Q: The target is a response regulatory domain-containing protein from Acidobacteriota: MKPLNVVIAQRECKTAETLARDLQNHFKMIAVARDLEEMRRTVPKHRADVAIIDLEAASLIEVDQLRREYPELTIVCTHRLADEGMWQAALSSGAQDCCHPSDVRSIVLAASRTQVMSRTTAA

The starting design is a 67-residue minibinder: NSFRFYSRGRSEREERLLEIEVAFKRLLREAYLALVALTSDPETRRRLFNAMRSLLASFSAFIDALN

The predicted pose of the binder on its target:
Amino acid sequence: MKPLNVVIAQRECKTAETLARDLQNHFKMIAVARDLEEMRRTVPKHRADVAIIDLEAASLIEVDQLRREYPELTIVCTHRLADEGMWQAALSSGAQDCCHPSDVRSIVLAASRTQVMSRTTAA
Amino acid sequence: NSFRFYSRGRSEREERLLEIEVAFKRLLREAYLALVALTSDPETRRRLFNAMRSLLASFSAFIDALN
């Protein structure tokens, strides 16, 4: 059972604080970054396993860059609309999922990935 | 930054149920991607996406009932 370190970047401070509170029983450590620049410093500083990134605070280009910089980092995007189009765009940028920021269950599921992401032999 | 240290973990039962839910979500995602590869109709893709989310929500409710 591997405890996970999480970094959160949300456009609104209150949203970030609420999410951190709701996630506190699911993860080893939760850090809140004010923006993606601070998140980039926080990821290595605290050995983050998961980044939860508000797409109203960061672009999909920045998500792709972070994914390339930290290939082992699980990225979960949030967006208030989290519709099919936003979901497809987030996945294409390397995110594990795109969830509404209040959907704690979906965020935990996306962050708690298994190591079954290897290519399946059923192809 | 603010920090929160998690001092109490999930039980083995809770962890097992979470693993099952993650596996189900992955299966739904793969099924969705396979189904949308069979159509180019954007409205059909949107309807399948909504169906996928609805099925996951129903399964999550079932898992909650087991706790």
């Amino acid at each position: 059972m591997k405890p996970l370190n999480v970094v959160i970047a949300q456009r609104e401070c209150k949203t970030a604080e609420t999410l951190a509170r709701d996630l506190q029983n699911h993860f080893k450590m939760i850090a809140v970054a004010r923006d993606l620049e601070e998140m980039r410093r926080t990821v290595p500083k605290h050995r983050a396993d998961v980044a939860i990134i508000d797409l109203e605070a960061a672009s999909l280009i920045e998500v792709d860059q972070l994914r390339r910089e930290y290939p082992e980092l699980t990225i979960v995007c949030t967006h208030r609309l989290a519709d099919e189009g936003m979901w497809q765009a987030a996945l294409s940028s390397g995110a594990q999922d795109c969830c509404h920021p209040s959907d704690v269950r979906s965020i935990v599921l996306a962050a708690s990935r298994t190591q079954v992401m290897s290519r399946t032999t059923a192809a | 930054n603010s920090f929160r240290f998690y001092s109490r973990g999930r039980s083995e039962r809770e962890e097992r149920l979470l693993e099952i839910e993650v596996a189900f979500k992955r299966l739904l995602r793969e099924a969705y991607l396979a189904l949308v590869a069979l159509t180019s109709d954007p409205e059909t893709r949107r309807r399948l996406f909504n169906a996928m989310r609805s099925l996951l929500a129903s399964f999550s409710a079932f898992i909650d009932a087991l706790n």

Where do they meet?

A: The binder's two helices lie against the target's W87 and L109 and the charged E84, D97 and R105, while a binder strand pairs with the target's strand at I30. All structures and effects here are computed, by comparing predicted interfaces, and none is measured. Each variant is judged against the parent sequence, meaning the best design so far.

Q: Which way does binding move with L18Q?

A: Sharply downward, the prediction says. The binder's L18, on the first helix, only grazes the target's L109 and S112, yet with glutamine there is no reliable pose. A polar amide may suit this greasy neighborhood poorly, though such light contacts hardly explain so large a drop.

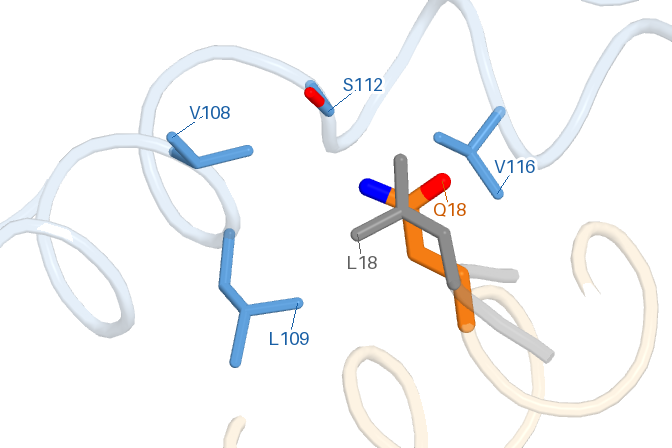
L18Q near the target's V108, L109, S112 and V116, with the old side chain gray, the new one orange and target residues blue. Each close-up shows one of several predicted models, with close polar atoms joined by dashes; the text follows the consensus of the predictions, so the two can differ.

Q: Would R4K+F49L beat the parent sequence?

A: No, it is predicted to fall far short, with no dependable placement on the target. The binder's R4 pairs with the target's I30 through the backbone, which lysine could also do. Its F49, on the second helix, rests on the target's D83, E84 and W87. Losing that ring is a plausible cause, but the mutations cannot be separated.

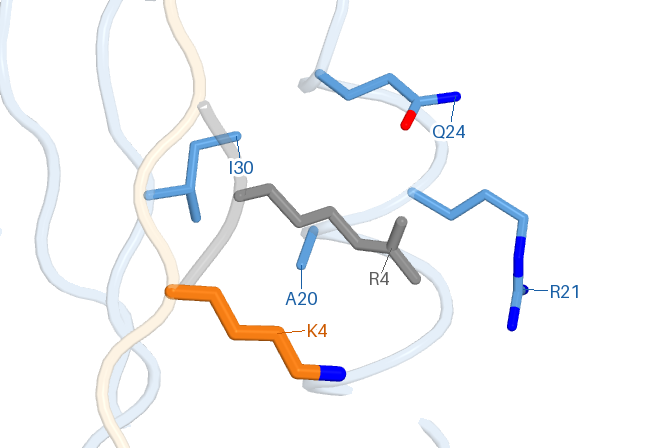
R4K, laid onto the earlier design's pose, near the target's A20, R21, Q24 and I30.

Q: Does F5Y+V22I+R29Q disrupt the association?

A: No, it is predicted to promote it. On the binder's strand, F5 only brushes the target's K28 and M29, whereas Y5 settles against Q24 and I30. On the first helix, V22 touches the target's T114, while the larger I22 nestles among L109, S112, R113 and V116. The binder's Q29 gives up arginine's contacts with the target's L91 and Q96, keeps W87 and hydrogen-bonds to R113. Fuller packing and less positive charge may both help. All three mutations enter the parent sequence.

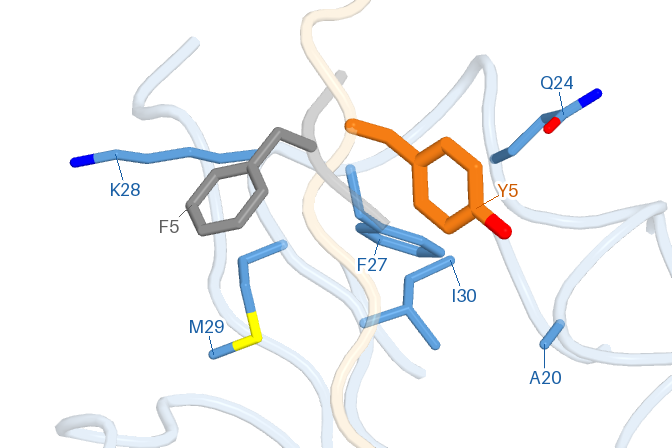
F5Y near the target's A20, Q24, F27, K28, M29 and I30.

Q: Would binding suffer with D64Y?

A: Yes, it is expected to. Near the end of the second helix, the binder's D64 forms a salt bridge with the target's R105. Tyrosine has no charge to offer and finds no lasting contact, and the binder's S60 also comes off R105. Losing the charge pair is the likely cost, so D64 stays.

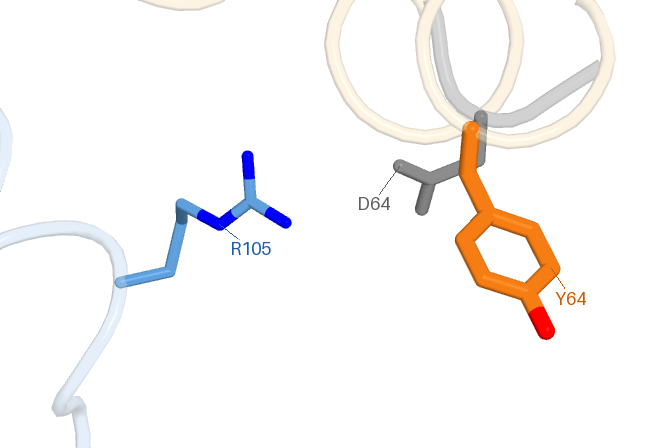
D64Y beside the target's R105.

Q: Would I regret ordering E12N+L18F+K25R?

A: Not really; predicted binding is about unchanged. Binder position 12 has no persistent contact either way. The binder's L18 now touches the target's M1, and F18 adds V108, L109 and S112. Its R25, like K25, pairs with the target's D97 and contacts S106 and L109. Meanwhile the binder's E19 loses the target's V116 and R119, so gains and losses may cancel. The parent sequence stands.

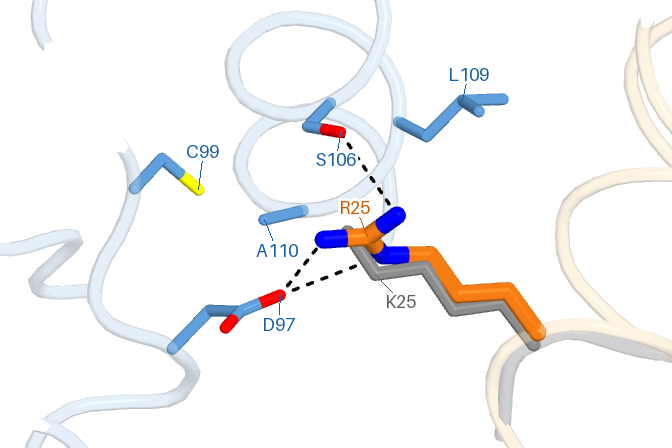
K25R among the target's D97, C99, S106, L109 and A110.

Q: In which direction does L18F+K25L shift binding?

A: Neither, as modelled. The binder's F18 again spreads over the target's M1, V108, L109 and S112. Its L25 keeps the target's L109 but cannot make lysine's salt bridge to D97 or hydrogen bond to S106. Either the added packing compensates or those polar links matter little. Neither mutation is kept.

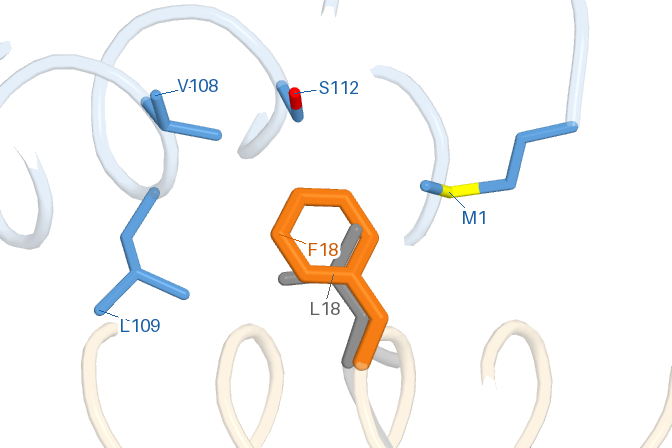
L18F near the target's M1, V108, L109 and S112.

Q: If I22N+A23Y+R26W were built, would it outdo the parent sequence?

A: Probably not; they are predicted to be even. On the first helix, N22 drops isoleucine's contacts with the target's S112 and V116 but hydrogen-bonds to the L109 backbone. Binder position 23 stays out of steady contact. The binder's R26 sits close to the target's like-charged R113, and W26 removes that pairing and lies on M117 and T121. Relieved repulsion may offset lost packing. Nothing carries forward.

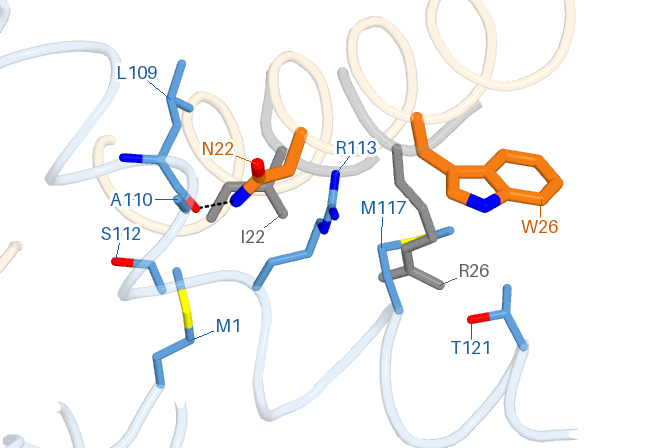
I22N and R26W near the target's M1, L109, S112, R113, M117 and T121.

Q: Is the association disrupted by R10D+E15R?

A: Yes, in the prediction. The binder's loop residue R10 hydrogen-bonds to the target's H26, and the shorter, acidic D10 loses that hold. On the first helix, E15 hydrogen-bonds to the backbone of the target's M1, which R15 only skims. Either charge reversal could be responsible, and both are dropped.

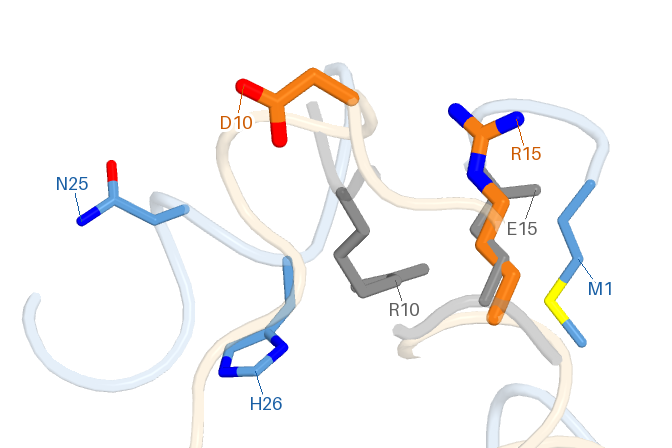
R10D and E15R near the target's M1, N25 and H26.

Q: If E19Q+F49V were made, would binding suffer?

A: Yes, heavily, by prediction. The binder's E19 touches the target's M1 and V116 and pairs with R119, while neutral Q19 holds none of them. The small V49 retains only the target's E84, and both it and the binder's L33 lose W87. Both variants that shrink F49 fare very badly, which suggests the ring matters, though each includes another mutation.

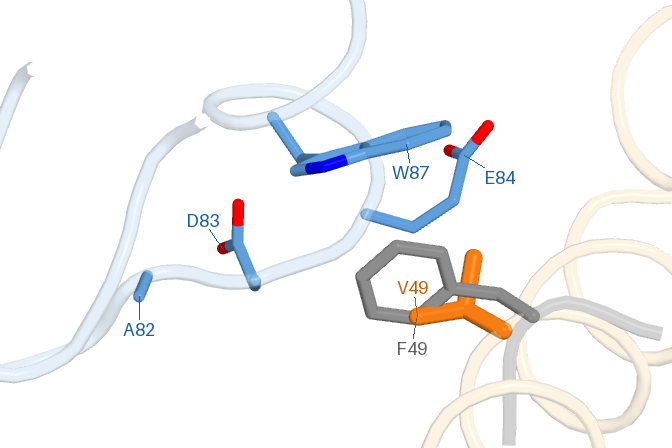
F49V near the target's A82, D83, E84 and W87.

Q: Is L18F+A23L+Q29R an order I'd regret?

A: Probably; predicted binding gets worse. The binder's F18 makes its broader contacts, and L23 reaches the target's V116, which alanine does not. The binder's R29 regains the target's L91 and Q96 but replaces the hydrogen bond to R113 with a like charge nearby. The binder's K25 and E19 also lose their salt bridges. Crowded positive charge is a reasonable suspect, though unproven, and the parent sequence is unchanged.

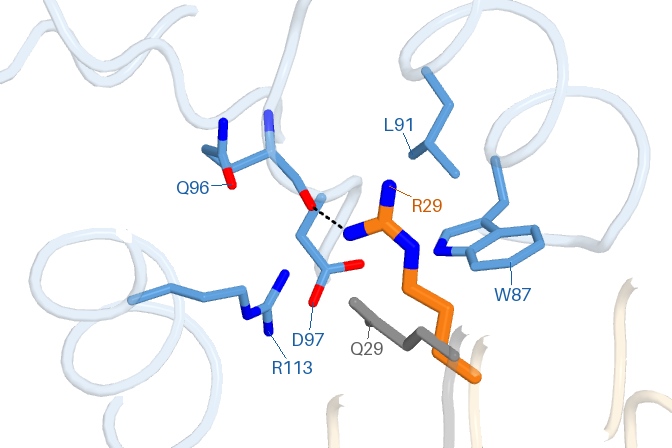
Q29R near the target's W87, L91, Q96, D97 and R113.

Q: What direction does binding take with L18W?

A: Downward, as computed. Tryptophan adds the target's V108 and L109 to leucine's contact with M1, but the binder's neighboring E19 loses M1, V116 and its salt bridge to R119. The bulky ring may unsettle this end of the helix, so L18 stays.

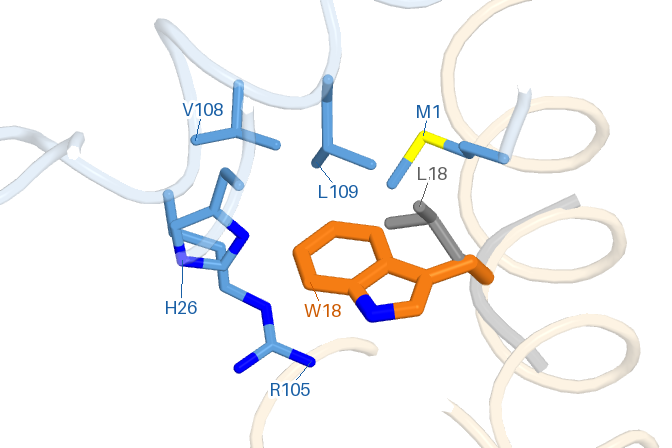
L18W near the target's M1, H26, R105, V108 and L109.

Q: Would Y6F+R45M+R46H come out ahead of the parent sequence?

A: Probably not; it is predicted to fall short. The binder's loop residue Y6 only grazes the target's K28, while F6 makes a backbone hydrogen bond to it. On the second helix, M45 loses arginine's faint contact with the target's E84, and H46 newly hydrogen-bonds to E84. Those local changes don't explain the decline. It may lie elsewhere, as the binder's E19 leaves the target's V116 and R119, and its I22 leaves R113.

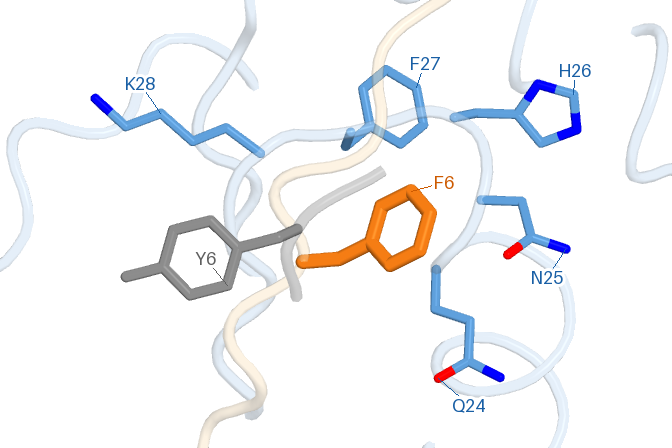
Y6F near the target's Q24, N25, H26, F27 and K28.

Q: Does R26V+L56E disrupt association with the target?

A: No, modelled association improves. The binder's V26 keeps arginine's packing against the target's R113 and M117 without the positive charge. Position 56, on the binder's second helix, has no stable contact before or after, but the nearby R53 gains a salt bridge to the target's D97. Reduced repulsion is plausible, although E56 may contribute indirectly. Both mutations join the parent sequence.

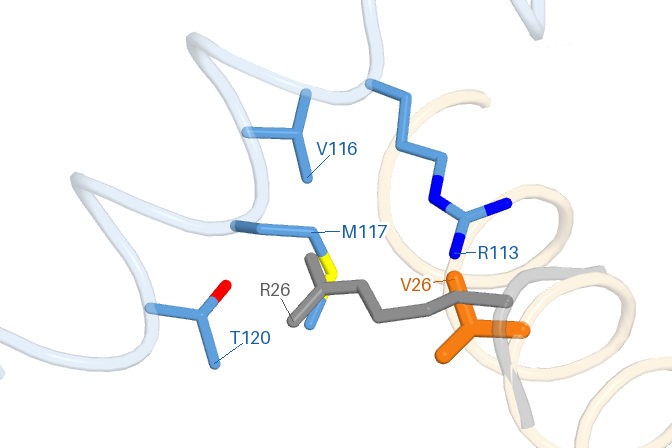
R26V near the target's R113, V116, M117 and T120.

Q: Would L18I make binding suffer?

A: No, it is expected to hold steady. The binder's L18 touches the target's M1, and I18 touches L109 instead. A hydrophobic side chain of the same size seems to serve equally well, and leucine is retained.

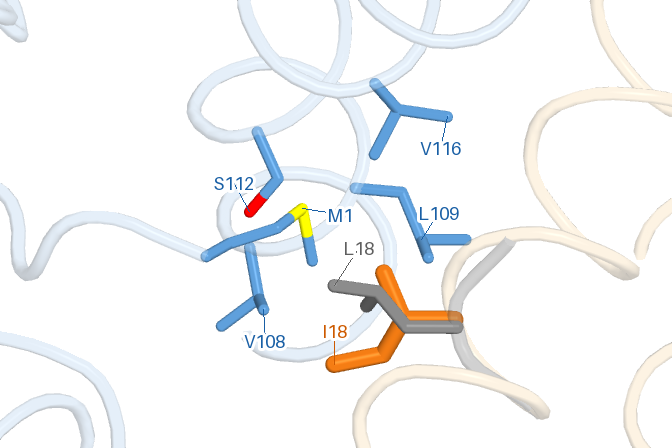
L18I near the target's M1, V108, L109, S112 and V116.

Q: Would I regret ordering E21L?

A: Very likely; predicted binding gets much worse. The binder's E21, on the first helix, lies on the target's L109 and forms a salt bridge with R105. Leucine keeps the packing but loses the bridge, and the binder's M52 slips off the target's W87. As with D64Y, R105 appears to need its acidic partner.

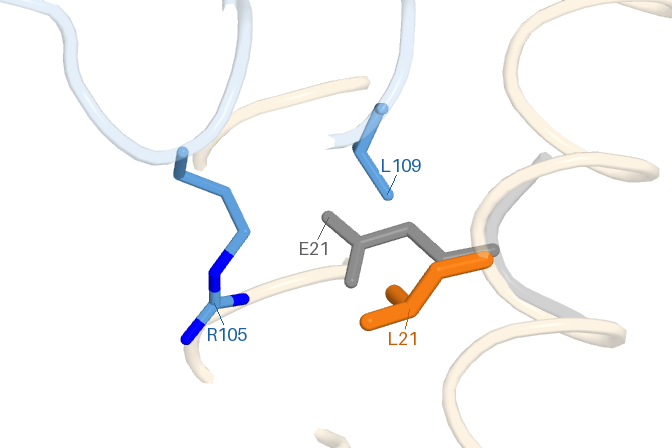
E21L beside the target's R105 and L109.

Q: Which way does binding go with K25R alone?

A: Upward, according to the prediction. The binder's R25 still lies on the target's L109, gives up lysine's salt bridge to D97 and hydrogen-bonds to S106, despite approaching the like-charged R105. The new bond may help while the binder's R53 attends to D97, but the contacts don't fully explain the gain. The earlier tie involved other mutations and an older parent sequence. R25 is carried forward.

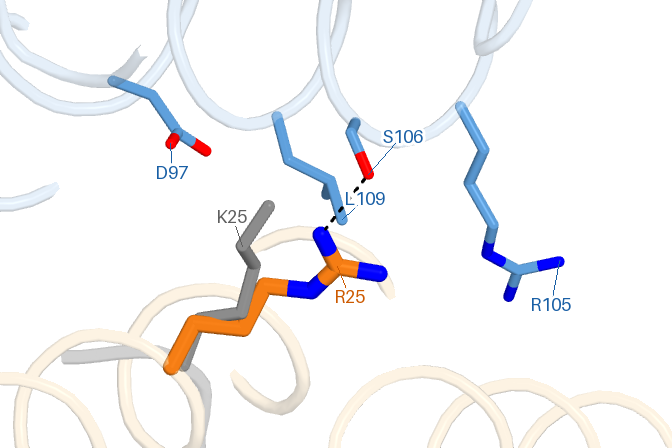
K25R among the target's D97, R105, S106 and L109.

Q: Assuming R45N were built, would it beat the parent sequence?

A: Probably not; their predicted binding is about even. The binder's R45 here forms a salt bridge with the target's E84, which the shorter, neutral asparagine scarcely reaches. That bridge seems dispensable, though with nothing gained R45 remains.

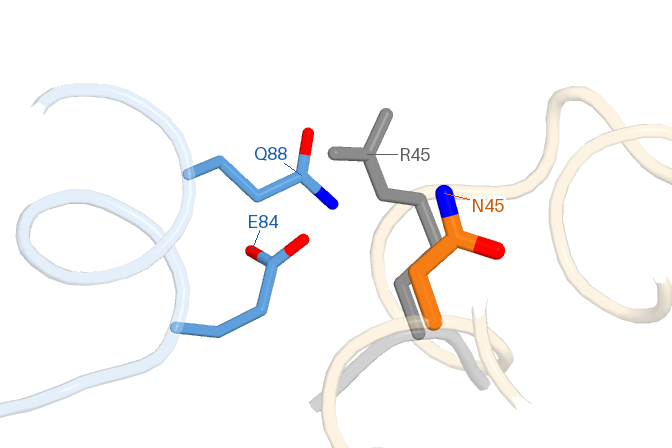
R45N near the target's E84 and Q88.

Q: Which design is best overall?

A: The one carrying F5Y+V22I+K25R+R26V+R29Q+L56E, predicted to bind far better than the start, with a confidently modelled interface: NSFRYYSRGRSEREERLLEIEIAFRVLLQEAYLALVALTSDPETRRRLFNAMRSLEASFSAFIDALN

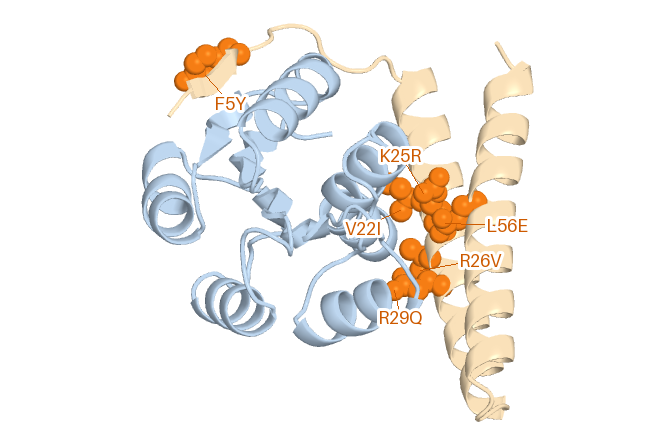
The whole final complex, target pale blue and binder pale orange, with side chains that differ from the start as orange spheres.

Q: What does this target want from a binder?

A: The predictions favor acidic side chains at binder positions 21 and 64, facing the target's R105, and arginine at 25, reaching S106. Near the target's R113, they favor uncharged binder residues such as I22, V26 and Q29, though these arrive in combination with other mutations. The binder's F49, with Y32, L33 and M52, covers the target's W87, and its strand pairs with the target's backbone while Y5 adds packing. Binder position 18 suits leucine or isoleucine and appears to tolerate phenylalanine, and 45 can do without its charge.

The predictions argue against removing either acid beside the target's R105, or placing glutamine or tryptophan at binder position 18. Less certainly, they also disfavor shrinking the binder's F49, reversing the charges of its R10 and E15 together, and putting arginine next to the target's R113.